# Editing a nanobody against a PTS EIIA domain

The target is a PTS EIIA type-2 domain-containing protein from Gammaproteobacteria.

Target sequence: MSDPTELGLHHFQALCGEALLSKKRIFERAAEVMGIALDLQSEPIYRALLAREKLGSTAIGEGVAIPHCRINHLSEAAGCLVSLKEPIDYGSTDGSEVDIIFVLLVPEQATQDHLNLLAGLARVFSESETRAKVRSANSAGQLTNLFITGAAP

Starting nanobody, numbered sequentially: EVQLVESGGRLVRTGGSLRLSCAASGFVSSILIMGWFRQAPGKEREVVAAIVPKLGDTWHADSVKGRFTISRDNAKNTVYLQMNSLKPEDTAVYYCAAITPSSVFRGKYNYWGQGTQVTVSS

Folding the sequences together gives this model.
């Protein structure tokens, strides 16, 4: 199993078992949580996530989506893992609903390293064991432990 | 395993255009990133552009931004490099490369094509 801490992600938040019913609600919630954690305005984050999603769905299959965008005034990449209480229709290409969302924010001057980070996240969540650990977690702390130590929850 | 085959390299005039293709075969569903590299005579190989096939997100080196565009056709398991406004300094062997889950190291391309020669004349 790939170790999520090898992704080079310096800032991480987790939301477990959220009762969010649409893509827009998820982006709003993630933008709010990440804005507070990063001392950034949430509205530009929300708008940037929506703008990227309009270019093409960020769903990768098996119930997973990786919405992402470039953000001004961000010095390091930042992530927010959201697990949903109930899966939602996300417009994924395989027709499946989504219950695992990893929001990734990258600096405006994103490099090839940030593309590798995005690909690495897709790799981590393509593993069925990773998805099972996320789905079985009962707290944000358990979700965070998947990314800090690489250990099972 | 993954196999990569480049095609499309040839002689073109300065200011011309050329499209390279890289067809992937084997365990193509395992490919995380596809990239184009180039190596000019006497120089180190350098990355030109990269794409995440599952999501379509791309990156281009500053030396080629605005002139080269990486793209994909997932139905054909193929990536392309559209090269416009070609300059003599773009003369190089161009390599297609891929990163797969069989590698535990991020950023390390572990499959490579044999290369295709692009020569840009004045």
């Amino acid at each position: 199993m790939s170790d999520p801490t090898e992704l080079g992600l310096h800032h991480f938040q987790a939301l477990c078992g959220e009762a969010l019913l649409s893509k827009k609600r998820i982006f709003e919630r993630a933008a709010e949580v990440m804005g507070i954690a990063l001392d950034l305005q949430s509205e530009p984050i929300y708008r940037a996530l929506l703008a990227r999603e309009k270019l093409g769905s960020t769903a990768i299959g098996e119930g997973v989506a990786i919405p992402h965008c470039r953000i001004n005034h961000l010095s390091e990449a930042a992530g927010c893992l959201v697990s949903l209480k109930e899966p939602i229709d996300y417009g994924s290409t395989d027709g499946s609903e989504v219950d695992i969302i990893f929001v990734l924010l990258v600096p405006e001057q994103a490099t090839q390293d940030h593309l590798n980070l995005l690909a690495g996240l897709a790799r981590v969540f393509s593993e069925s064991e990773t998805r099972a650990k996320v789905r079985s977690a009962n707290s944000a702390g358990q979700l965070t432990n998947l990314f800090i130590t690489g250990a099972a929850p | 395993e993954v196999q990569l085959v480049e095609s499309g390299g040839r002689l073109v005039r300065t200011g011309g255009s050329l499209r390279l293709s890289c067809a992937a075969s084997g365990f193509v569903s395992s490919i995380l990133i596809m990239g184009w590299f180039r190596q000019a005579p006497g120089k180190e190989r350098e990355v030109v552009a990269a794409i995440v096939p599952k999501l379509g997100d791309t990156w281009h080196a500053d030396s080629v931004k605005g002139r080269f565009t990486i793209s994909r056709d997932n139905a054909k398991n193929t990536v392309y490099l559209q090269m416009n406004s070609l300059k003599p300094e773009d003369t190089a062997v161009y390599y297609c490369a891929a990163i797969t889950p069989s590698s535990v190291f991020r950023g390390k391309y572990n499959y490579w094509g044999q290369g295709t020669q692009v020569t840009v004349s004045s």

All structures and binding outcomes here come from computation, not from experiment.

## CDR2 and its CDR1 neighbour

Q: In the model, does I51R+L55E+R106G tighten or loosen the complex?

A: It loosens it greatly, leaving no reliable pose. Binder L55 normally rests against target T58, I60 and L118, a mostly nonpolar patch that probably suits glutamate poorly. The other two edits may share the blame.

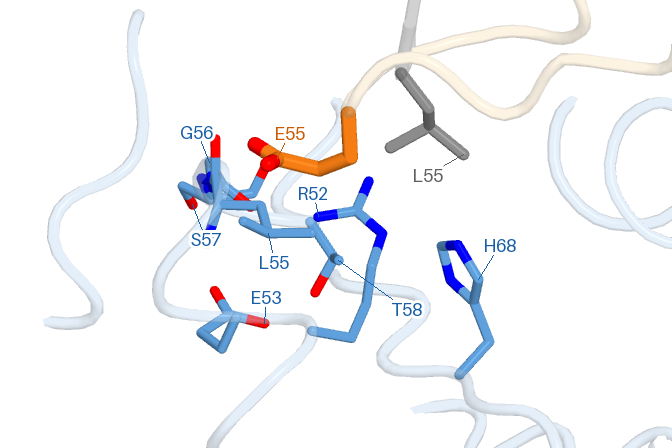
L55E, laid onto the earlier pose near target R52, T58 and H68, with the old side chain gray, the new one orange and the target blue. These views use one predicted model apiece and draw its polar contacts as dashes; the text follows the consensus of the predictions, so the two can differ.

Q: With L32I, would the binder hold the target more firmly?

A: No, about as firmly as before, the model predicts. Both isomers lie against target R123, and the starting design remains the incumbent, the best so far.

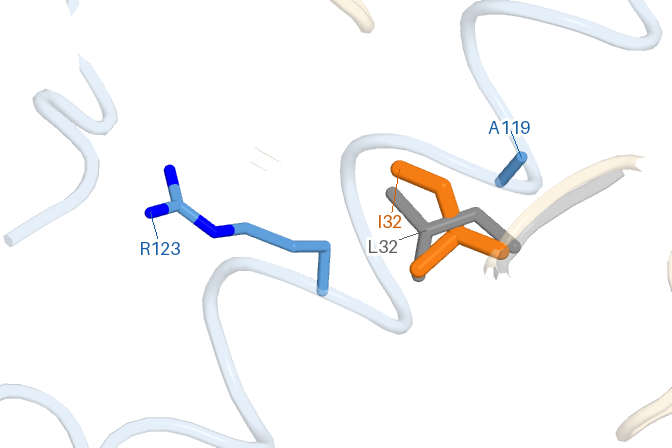
L32I beside target A119 and R123.

Q: Does V52Y make this a weaker binder?

A: Not weaker; it is predicted to be far stronger, and becomes the incumbent. Valine meets target L115, while the larger tyrosine reaches L118 and A119. Binder L32 leaves target R123, but CDR3 joins in, with V104 on target G120 and F105 on target E6 and L7. This wider footprint may explain the gain.

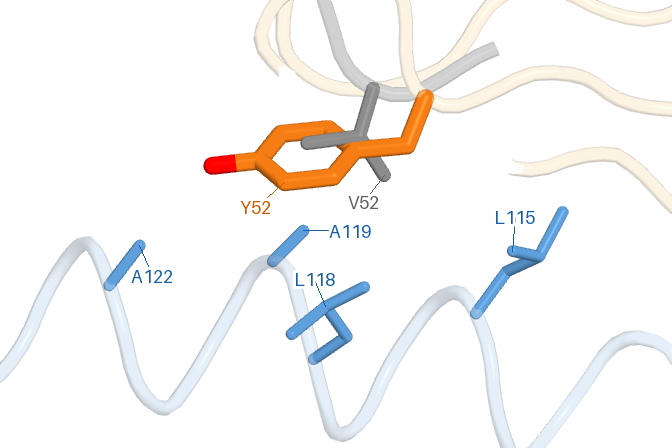
V52Y beside target L115, L118 and A119.

Q: What's the verdict on V28T+Y52V+P101K?

A: Favourable: predicted binding improves, and all three edits carry forward. The restored valine contacts target L115 and A119. Binder T28 has no stable partner, and K101 only grazes target R123, where proline sat more closely. Only V28T+P101K now separates the incumbent from the start, so that pair helps, though its own contacts do not explain how.

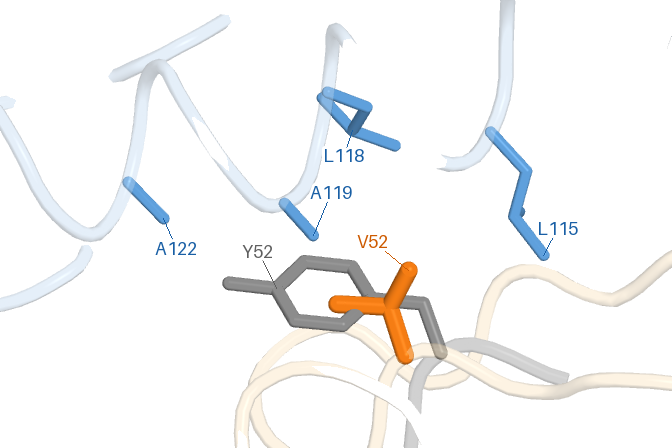
Y52V beside target L115, L118 and A119.

## Around target R52 and H68

Q: Would swapping the incumbent for the D57N mutant improve binding?

A: No, it is a large predicted setback, with no dependable pose. Binder D57 forms a salt bridge with target R52 and a hydrogen bond to target H68. Asparagine is nearly the same size but neutral, which points to the negative charge as the important feature.

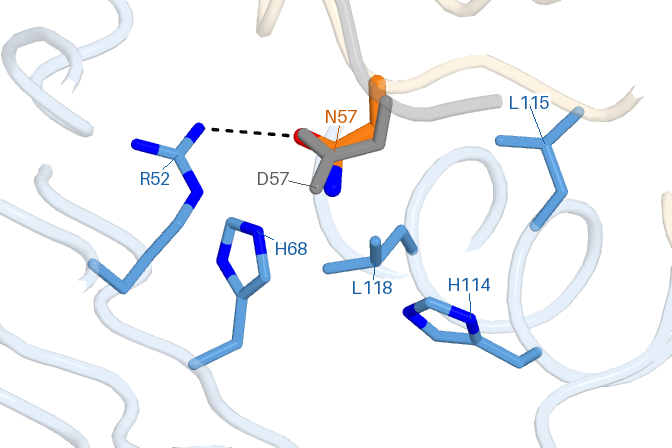
D57N near target R52, H68 and L118.

Q: For L55I+D57Y+V104P, which way does binding move, if at all?

A: Downward: modelled binding deteriorates. Tyrosine lies against target H68, V106, H114, L115 and L118, but gives up the salt bridge and hydrogen bond. Binder I55 shifts toward target I66 and A122, and binder P104 meets target G120 and R123. The added packing apparently cannot replace the polar bonds, although no edit is isolated.

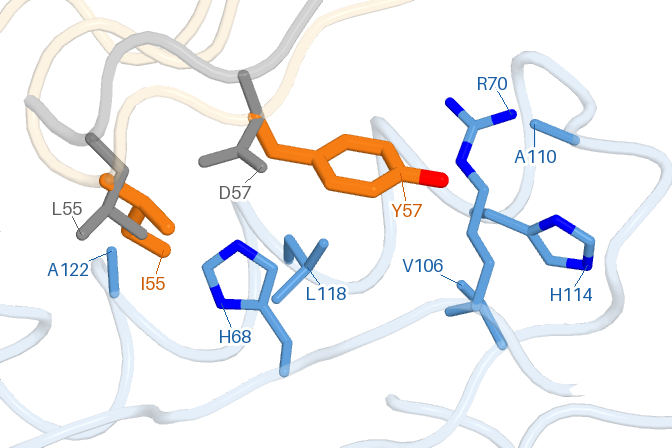
D57Y and L55I near target H68, H114, L118 and A122.

## CDR3, CDR2 and the target helix

Q: Does R106N tighten or loosen the modelled complex?

A: It loosens it. Binder R106 only brushes target N116, and asparagine finds no lasting contact, while binder V104 gains one with target A119. These small changes leave the loss unexplained.

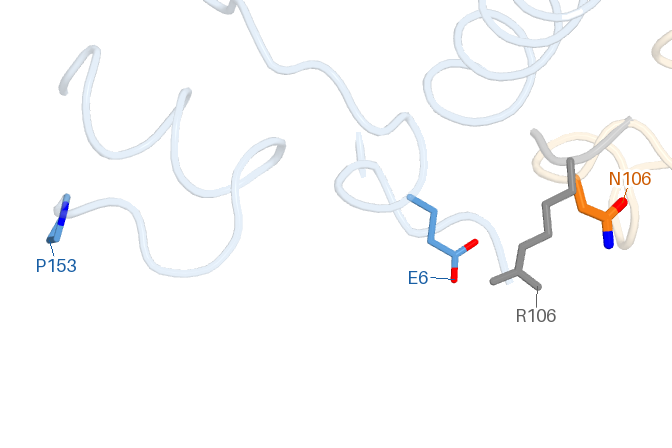
R106N with target E6 and P153.

Q: With W59H+F105H+R106I, would the binder grip more firmly?

A: No, far less firmly in the prediction. Binder F105 nestles against target L7, L117 and G120, whereas histidine merely skims target R123. Binder H59 keeps target T111 and Q112, and I106 gains contacts along the helix. Losing the hydrophobic phenyl ring is a plausible cause, but R106 is also gone, and replacing it alone already hurts.

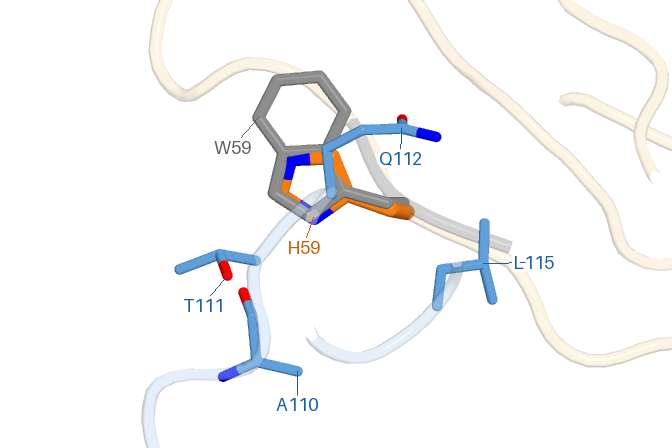
W59H beside target T111, Q112 and L115.

Q: Is V52D+K54T+D57T a weaker binder than the incumbent?

A: Yes, much weaker by prediction, and the model cannot place it with confidence. The mutant removes the salt bridge to target R52, shortens a lysine that lies on target I60, and puts a charge beside nonpolar target L115 and A119. Any of these could contribute.

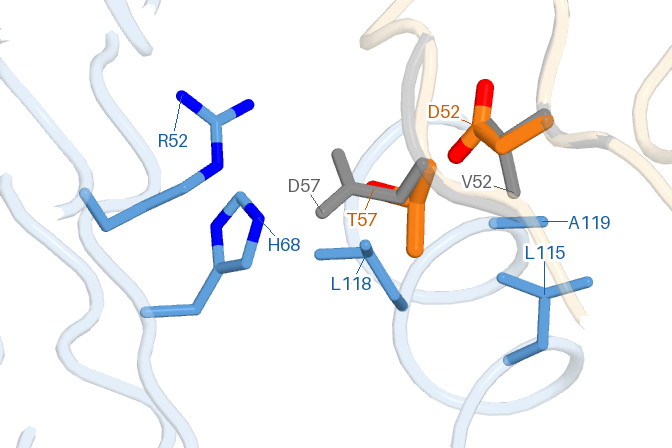
D57T and V52D, laid onto the earlier pose near target R52, H68, L115 and A119.

Q: What's the verdict on A50I+W59L+T100N?

A: Unfavourable, with weaker predicted binding. Binder I50 gains packing against target Q112 and L115, L59 keeps tryptophan's partners, target T111 and Q112, and N100 loses a glancing contact with target R123. Leucine may cover that surface less well than a broad ring, but the contacts give no clear cause.

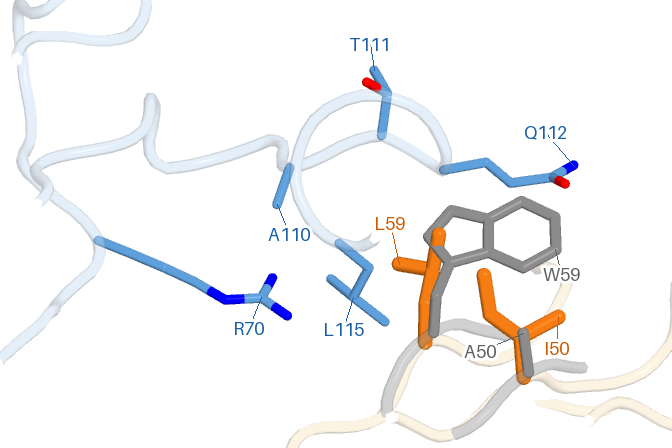
W59L and A50I beside target T111, Q112 and L115.

## The CDR2 tip and its surroundings

Q: Would replacing the incumbent with the D57R mutant be an improvement?

A: No, the model predicts a severe setback and finds no trustworthy pose. A positive side chain replaces the aspartate paired with target R52, so attraction probably turns into repulsion.

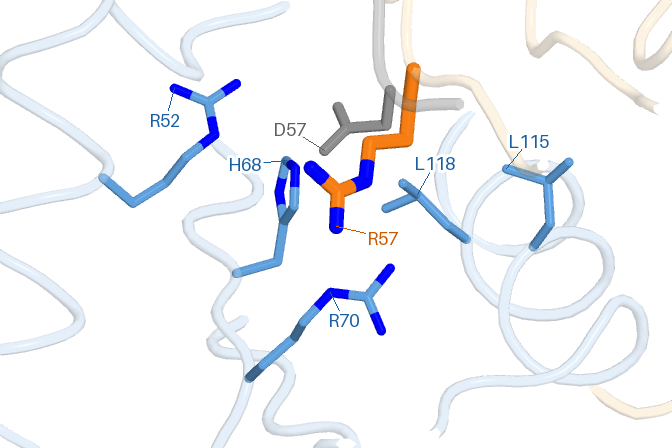
D57R near target R52, H68 and R70.

Q: For I51L+L55F+K101D, what is the direction of any change in binding?

A: Upward: computed binding improves, and this mutant becomes the incumbent. Binder F55 keeps leucine's contacts, including the backbone hydrogen bond to target R52, and adds target I66, H68 and A122. Binder positions 51 and 101 still only graze the target, while F105 gains target V124. This mutant alone cannot show which edit matters.

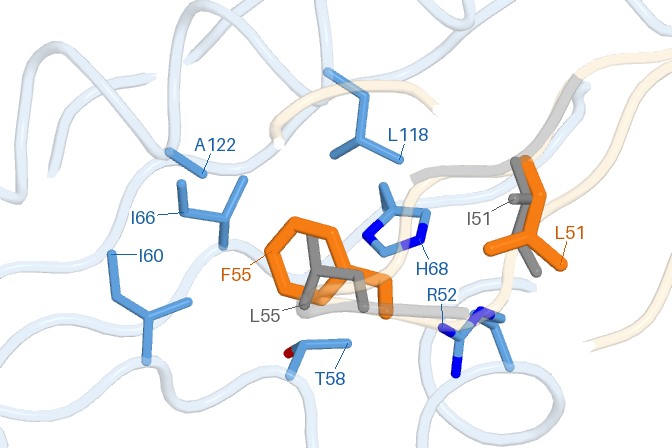
L55F and I51L with target I60, I66, H68 and A122.

Q: In the model, does V52T tighten or loosen the complex?

A: Neither; it is about unchanged, and the incumbent stays. Threonine keeps target L115 but loses A119. Its valine-like branched shape may be why it is tolerated.

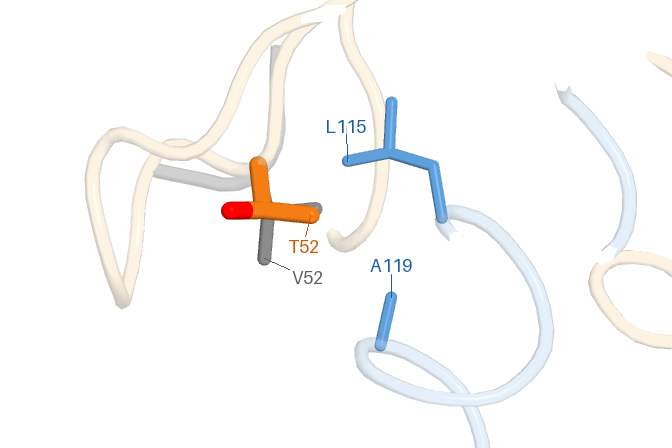
V52T beside target L115 and A119.

Q: Would L51I+D57Y+F105R give a firmer hold on the target?

A: No, a weaker hold is predicted. Tyrosine again forfeits the polar bonds to target R52 and H68. Binder R105 keeps target L7 and hydrogen-bonds to the backbone of target E6, but loses target G120 and V124. Either edit may be responsible, as may the reversal at position 51.

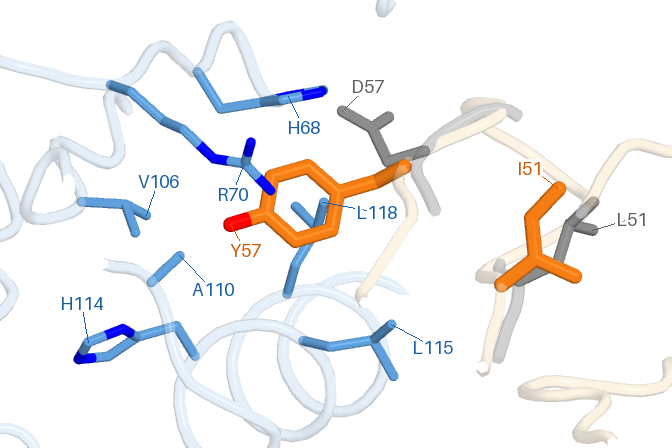
D57Y and L51I near target H68, R70, L115 and L118.

Q: Does F55L make this a weaker binder?

A: Not weaker, just about equivalent in the model, so the incumbent keeps F55. Leucine retains target T58, I60 and L118 and the backbone bond to target R52. The ring's extra contacts therefore seem dispensable, suggesting that the earlier gain owes more to I51L, K101D or both.

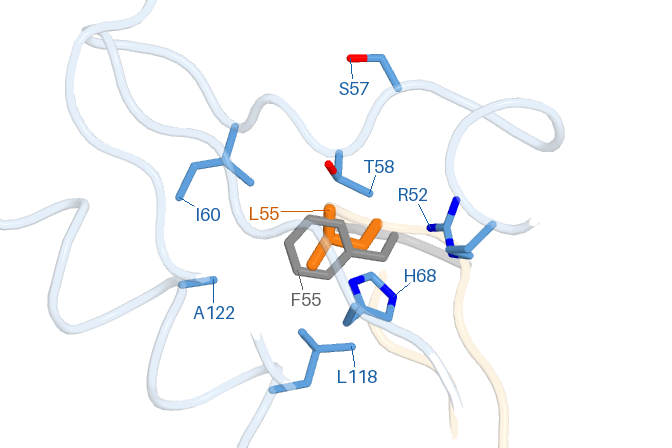
F55L beside target R52, T58, I60 and L118.

## What this target wants from a binder

The best design carries V28T+I51L+L55F+P101D and is predicted to bind far better than the start.

Final sequence: EVQLVESGGRLVRTGGSLRLSCAASGFTSSILIMGWFRQAPGKEREVVAALVPKFGDTWHADSVKGRFTISRDNAKNTVYLQMNSLKPEDTAVYYCAAITDSSVFRGKYNYWGQGTQVTVSS

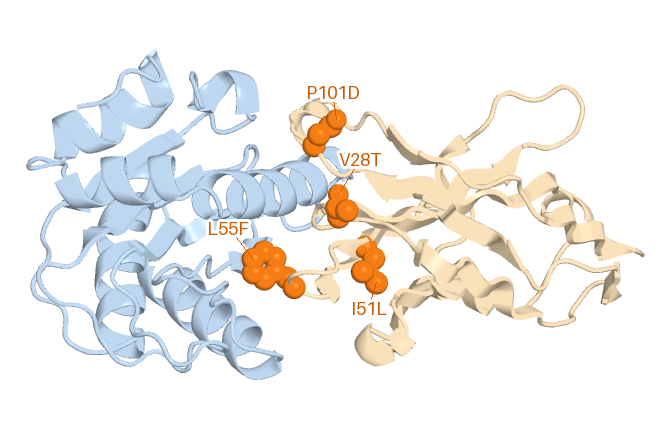
The final complex, with the target pale blue, the binder pale orange and the side chains that differ from the start as orange spheres.

The predictions most clearly favour aspartate at binder position 57, paired with target R52 and H68. Nearby, they favour leucine or phenylalanine at 55, against target T58, I60 and L118. Binder position 52, facing the helix, accepts valine or threonine, and tyrosine helps in the starting background.

The best model also keeps binder I33 on target L115 and A119, W59 on target T111 and Q112, and F105 on target L7, G120 and V124. Both aromatic residues look worth keeping, though they are only ever replaced alongside other edits. Binder T28, L51, D101 and R106 belong to the favoured combination despite little direct contact.

The predictions argue against neutralising or reversing the charge at 57 and, less certainly, against acids at 52 or 55 and polar residues at 105. Extra contacts alone do not guarantee better predicted binding.